Researcher: A target glycine, with no side chain to shield its backbone, sits just past a helix at this site. The target is a TPR repeat-containing protein from Mycobacteriaceae, possibly just one domain of it, and the binder is a nanobody.

Target sequence: MRLSCSEPRWPVLAAAERLPLTDREREIAMLISAGLSSRAIADRLHLSVRTVEGHIYRAMAKTGVSTRAGLIALLPRRQR

Starting nanobody: EVQLVESGGGLVQAGGSLRLSCVASGITVSDNNLAWYRQPPGNERDWVATISPRPKFYADSVKGRFTVSRDNAKNTLYLQMNSLEPEDTATYYCWDHKNRIWGQGTLVTVSS

In silico complex, binder last:
């Protein structure tokens, strides 16, 4: 029986490709989507504000967006 | 169906130049944020450059050597690579952020 017994389970075929950001950039972008300021993110991750803003700038540059809202719109759906 | 097809890769000596092309179909390159990434042998894909409707962005390692551009009439994205170094050796991919689509890649080998 070769009828409908194989569903695509390969991430490449069925899943949306993830944005090609570094893990740190993705982590920071998710915290922005949760409403944290750069200072709050810096405090949480034990980084300087300058470092956090650098990651945000690179994530925005990589994706070609001009606002934090634009960056958030590109992220995968959050887990609850 | 959206497709991105890269071409123009090859073998080049250090200090040389090469121009890559990414021909798009199913999208309009002027309306999308498109990017070049590269994957060195045995390594992860690294960001190279992004072109938006107005601004362009570059990784620090390629600033001043690489230029991203597009030709809207040909629906094509370009990467001009100058002053190539052996560390630029990689498979170069075109990426469309909106549709989450990679091209198939084109290999660039820079020999010393």
């Amino acid at each position: 029986m070769r009828l409908s017994c194989s569903e695509p389970r390969w991430p490449v075929l069925a899943a949306a490709e993830r944005l090609p950001l570094t893990d740190r950039e993705r982590e920071i972008a998710m915290l922005i989507s949760a409403g944290l300021s750069s200072r709050a993110i810096a405090d949480r991750l034990h980084l300087s504000v300058r470092t956090v803003e650098g990651h945000i700038y690179r994530a925005m540059a990589k994706t070609g967006v001009s606002t934090r809202a634009g960056l958030i719109a590109l992220l995968p759906r959050r887990q609850r | 169906e959206v497709q991105l097809v890269e071409s123009g890769g090859g073998l080049v000596q250090a200090g040389g130049s090469l121009r890559l092309s990414c021909v798009a179909s199913g999208i309009t390159v002027s309306d999308n944020n498109l990017a070049w990434y590269r994957q060195p042998p045995g390594n992860e894909r690294d960001w190279v450059a992004t072109i938006s409707p107005r601004p362009k962005f570059y990784a620090d390692s390629v600033k001043g050597r690489f230029t991203v551009s597009r030709d809207n009439a040909k629906n094509t994205l370009y990467l001009q690579m100058n002053s190539l170094e052996p560390e630029d050796t990689a498979t170069y991919y075109c990426w469309d952020h909106k549709n989450r689509i990679w091209g198939q890649g084109t290999l660039v080998t820079v020999s010393s």

How do they meet?

Modeller: That glycine is G64, numbering sequentially along each chain rather than by an antibody scheme. The binder's N33, T50, S52 and H97 hydrogen-bond to the target backbone from A61 to G64, with binder W47 and F57 resting alongside. Binder Y37, W95, R100 and W102 gather around the target's E17 to P20 stretch. The structures and all effects on binding come from computation, not experiment.

Researcher: The first round is N33->D, in the binder's CDR1. What happens?

Modeller: It gives a far poorer predicted binder. N33 lies against target G64 and hydrogen-bonds to the backbone of T63 and G64, while the variant has no reliable placement. Aspartate has a similar shape but lacks the amide's hydrogen-bond donor, and its charge probably sits badly near backbone carbonyls.

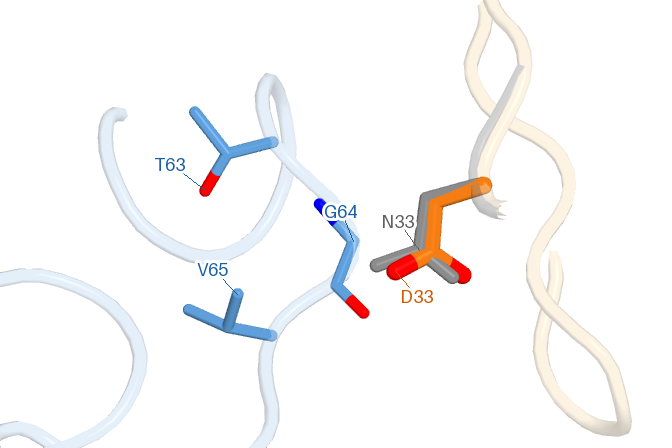
N33->D overlaid on the earlier pose near target T63, G64 and V65, with the old side chain gray, the new one orange and target residues blue. Only one of the repeated predictions is pictured each time, with dashes for its possible hydrogen bonds; the text follows the consensus of the predictions, so the two can differ.

Researcher: What about S52->W, in CDR2?

Modeller: That is a poorer predicted binder. Serine hydrogen-bonds to the backbone of target G64, whereas with tryptophan the docking is uncertain. The bulky ring may be unable to stand in for a small hydroxyl so close to the backbone.

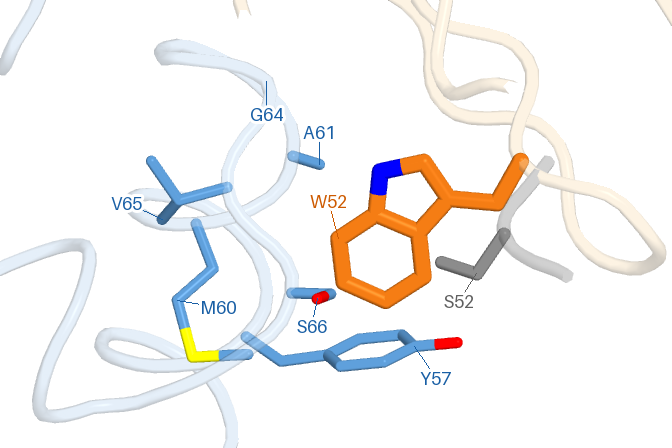
S52->W beside target Y57, M60, A61 and G64 to S66.

Researcher: And R100->V, in CDR3?

Modeller: The predicted binder is poorer. Arginine lies along target E17 and L19 and hydrogen-bonds to the backbone of E17 and L74. No dependable complex emerges with valine, whose short side chain cannot make such bonds.

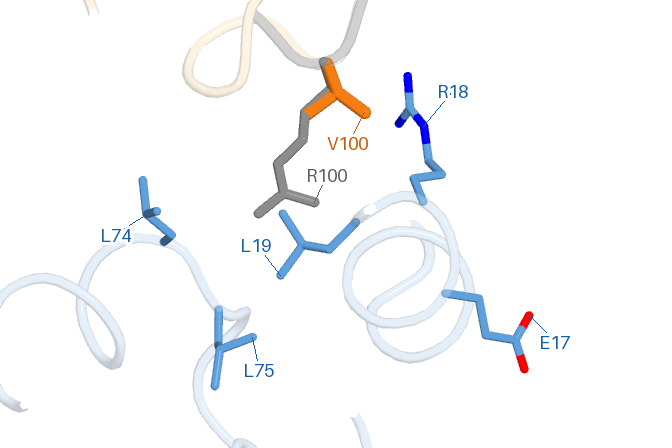
R100->V with target E17 to L19, L74 and L75.

Researcher: How does R100->D compare with the parent sequence?

Modeller: It too is a poorer predicted binder, with no trustworthy contacts to compare against arginine's. Aspartate gives up reach and hydrogen-bond donors, and it might also be repelled by target E17.

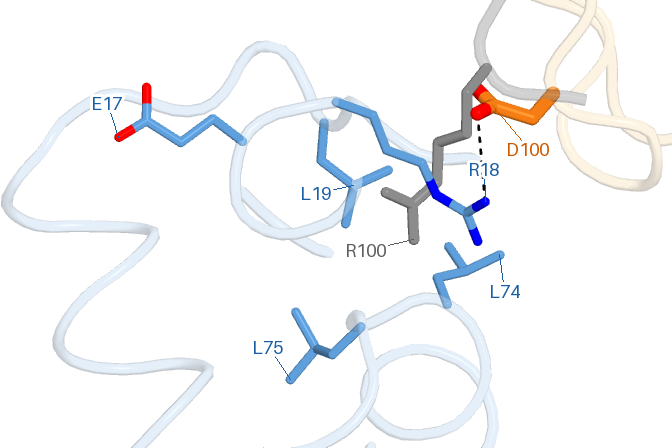
R100->D with target E17 to L19, L74 and L75.

Researcher: Back in CDR1, what does N33->L do?

Modeller: It makes a much poorer predicted binder, whose position on the target is unresolved. Leucine is roughly asparagine's size, but its side chain cannot bond to the backbone of target T63 and G64. Taken with aspartate, this suggests that the amide itself matters.

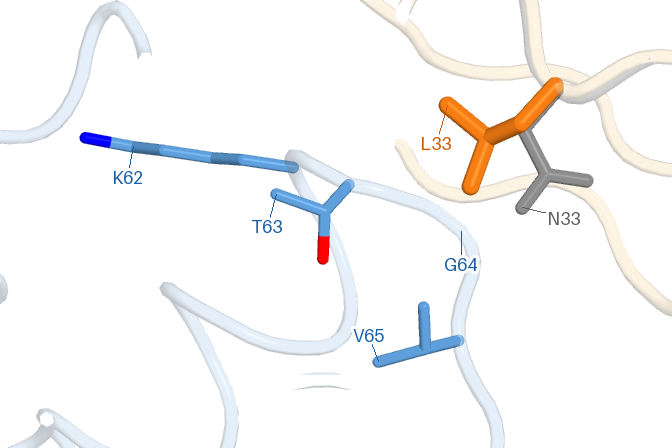
N33->L overlaid on the earlier pose, near target K62 to V65.

Researcher: What comes of W95->L, in CDR3?

Modeller: A poorer predicted binder. Tryptophan rests against target E17 and P20, and the leucine variant cannot be placed with confidence. Proline rings often stack well on aromatic faces, which leucine lacks.

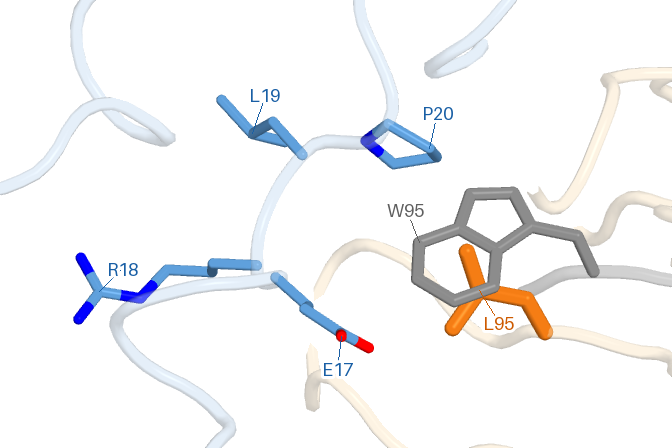
W95->L beside target E17 to P20.

Researcher: And W95->Y?

Modeller: Tyrosine also yields a poorer predicted binder. Its geometry is uncertain, so there is no telling whether it keeps the contact with target P20. An aromatic ring alone seems insufficient, and tryptophan's broader surface may be what both replacements miss.

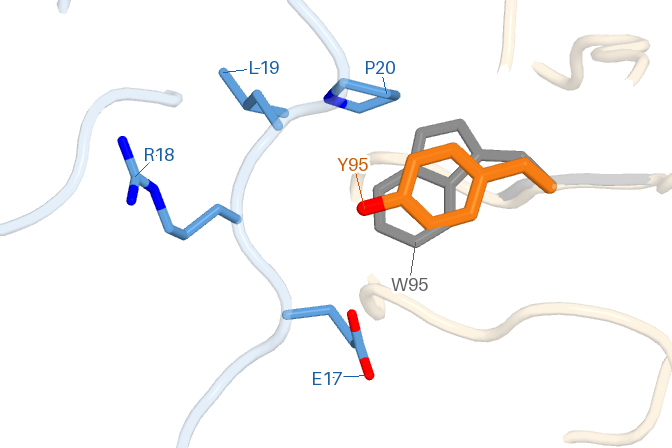
W95->Y overlaid on the earlier pose, beside target E17 to P20.

Researcher: How does the round with R100->H go?

Modeller: The result is a poorer predicted binder, without a settled pose. Histidine can hydrogen-bond, but probably cannot span target E17 and L74 as arginine does. Shorter reach and loss of a steady positive charge are things it shares with valine and aspartate.

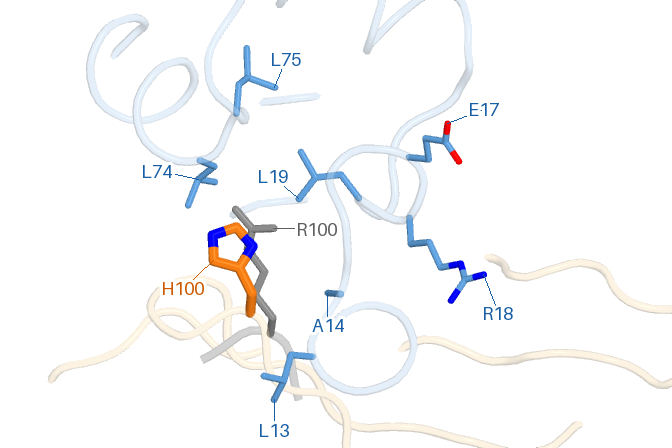
R100->H among target L13, A14, E17 to L19, L74 and L75.

Researcher: What does S52->N give?

Modeller: It is a poorer predicted binder than the parent sequence. Asparagine could in principle replace serine's bond to the backbone of target G64, but the complex is too uncertain to show that. Its extra length may be awkward here.

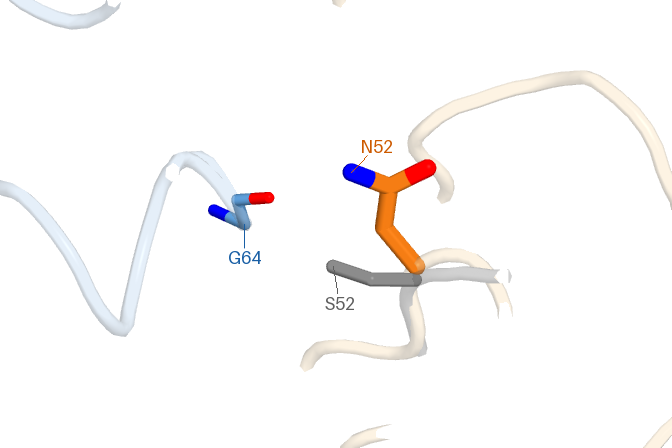
S52->N overlaid on the earlier pose, next to target G64.

Researcher: What about H97->W, in CDR3?

Modeller: This is a far better predicted binder, and it becomes the parent sequence. Histidine touches target T63 and hydrogen-bonds to the backbone of K62. Tryptophan keeps both interactions and also presses against target L19, P20, L21 and K62. Its larger ring, which still carries an NH donor, appears to fill the space between the target's loop and helix. That seems to outweigh the loss of binder T50's bond to the backbone of target A61.

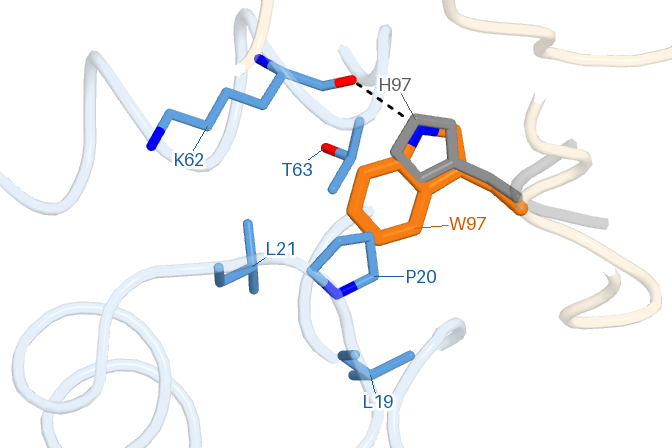
H97->W with target L19, P20, L21, K62 and T63.

Researcher: With W97 in the binder, how does S52->N fare?

Modeller: It is a far poorer predicted binder than the new parent sequence. Serine now only grazes target G64, while asparagine sits against it and bonds to its backbone. However, the binder shifts, and its N33 loses its own bond to that glycine. The local gain may come at the cost of a more useful arrangement.

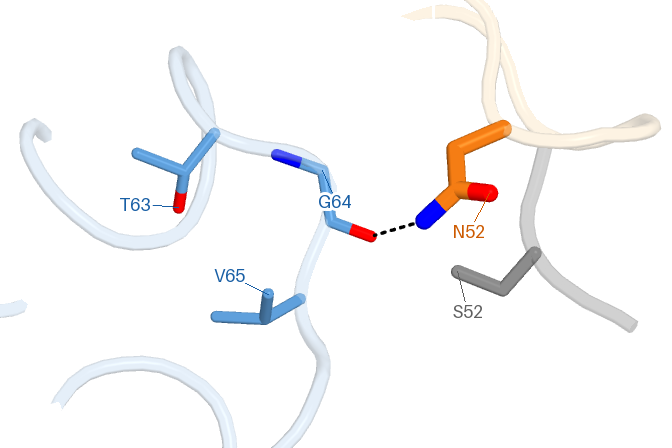
S52->N near target T63, G64 and V65.

Researcher: And T50->P, in CDR2?

Modeller: Proline leaves a much poorer predicted binder, with no credible docking. Threonine contacts target K62 and hydrogen-bonds to its backbone. Proline removes the hydroxyl and could also distort the binder's strand.

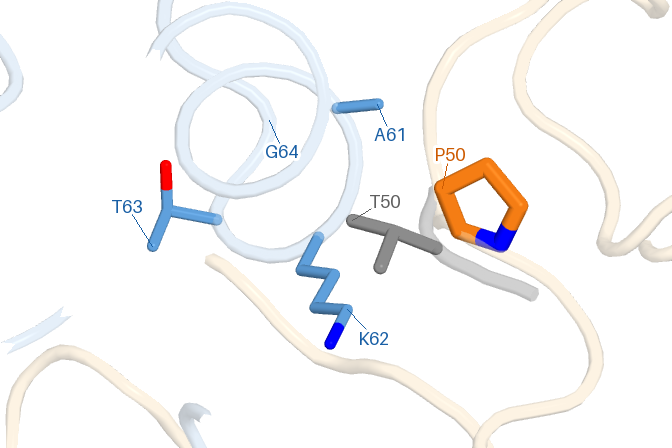
T50->P overlaid on the earlier pose, beside target A61 to G64.

Researcher: What follows from N33->T?

Modeller: The predicted binder is far poorer. Threonine still touches target G64, but the backbone bonds to T63 and G64 are gone and the nanobody adopts a different pose. A shorter polar group apparently cannot do the amide's job either.

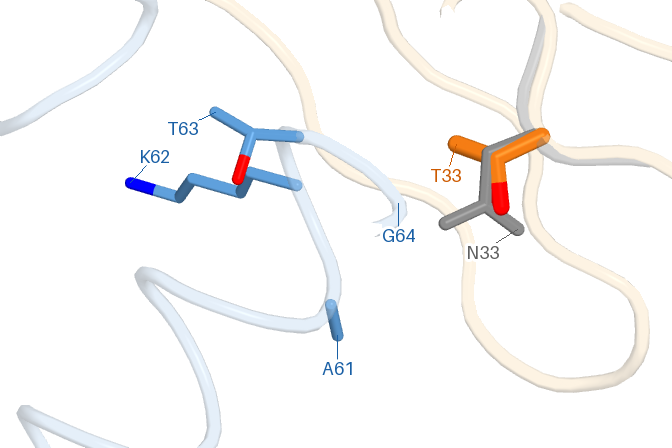
N33->T near target A61 to G64, with the old binder overlaid on the new pose.

Researcher: How about S52->G?

Modeller: That makes a far poorer predicted binder. Serine's light touch on target G64 gives way to no lasting contact, and the pose moves. So small a contact hardly explains so large an effect, though glycine may loosen CDR2.

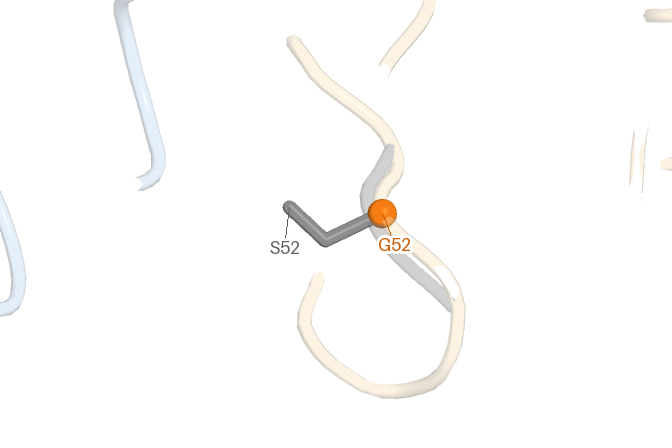
S52->G with the old binder overlaid on the new pose and no target residue close enough to draw.

Researcher: What does T50->I do?

Modeller: It produces a much poorer predicted binder that cannot be reliably positioned. Isoleucine is branched like threonine, but is larger and has no hydroxyl for the backbone of target K62. As with proline, losing that bond is a plausible cause.

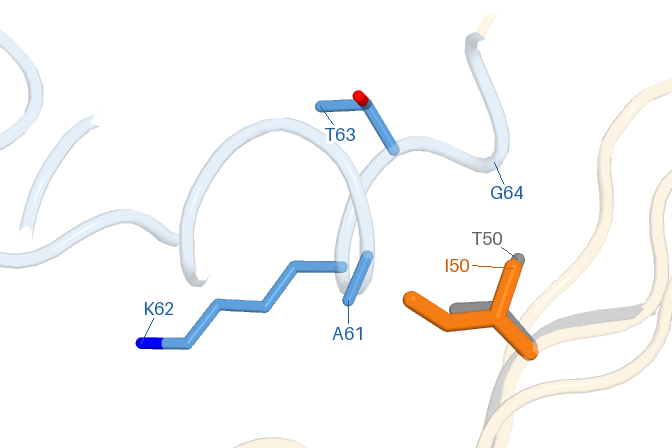
T50->I overlaid on the earlier pose, beside target A61 to G64.

Researcher: And W97->I?

Modeller: A far poorer predicted binder results. Isoleucine touches target T63 and L74, giving up tryptophan's contacts with L19 to L21 and K62, including the backbone bond. Binder R100 gains a bond to the backbone of target E17, which does not compensate. Being hydrophobic is apparently not enough at this position.

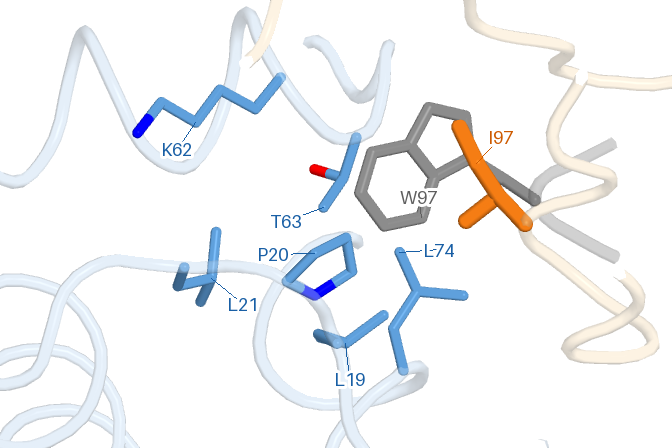
W97->I with target L19 to L21, K62, T63 and L74.

Researcher: What happens with P55->K, in CDR2?

Modeller: It is a better predicted binder, and the replacement is carried forward. Neither proline nor lysine makes a persistent contact with the target, so the contacts do not explain the gain. A change in loop flexibility or charge is only a possibility.

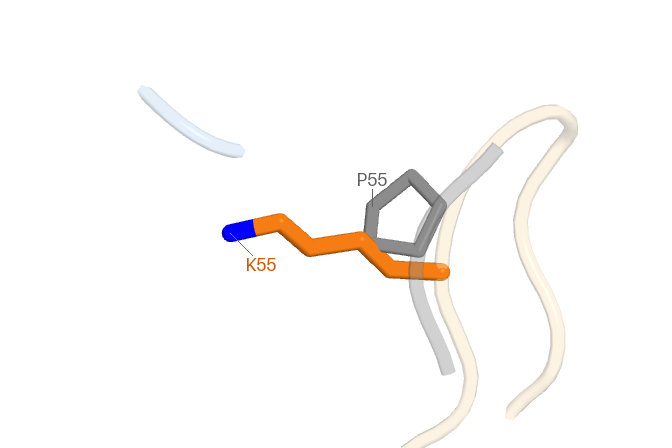
P55->K, with no target residue close enough to draw.

Researcher: Which design is best overall?

Modeller: The one carrying H97->W + P55->K, a far better predicted binder than the starting nanobody, with a confidently modelled interface.

Its sequence: EVQLVESGGGLVQAGGSLRLSCVASGITVSDNNLAWYRQPPGNERDWVATISPRKKFYADSVKGRFTVSRDNAKNTLYLQMNSLEPEDTATYYCWDWKNRIWGQGTLVTVSS

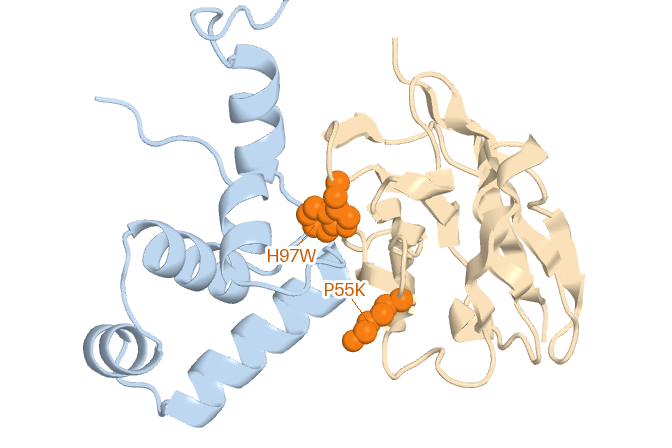
The whole final complex, with the target pale blue, the binder pale orange and the side chains of H97->W + P55->K as orange spheres.

Researcher: So what does this target want from a binder?

Modeller: The predictions favor compact polar side chains facing the target backbone from K62 to G64: the binder's N33 and T50 for hydrogen bonds, with S52 fitting beside the glycine. They also favor broad aromatic surfaces around target P20, supplied by binder W95 and by W97, which bridges loop and helix while keeping a backbone bond. The long binder R100 reaches target L19 and the backbone of L74. Binder Y37, W47, F57 and W102 complete the interface, though no round tests them, and K55 is preferred to proline without a steady contact.

The predictions disfavor trading the binder's amide at 33 or hydroxyl at 50, enlarging or removing the side chain at 52, and putting smaller residues at 95, 97 or 100.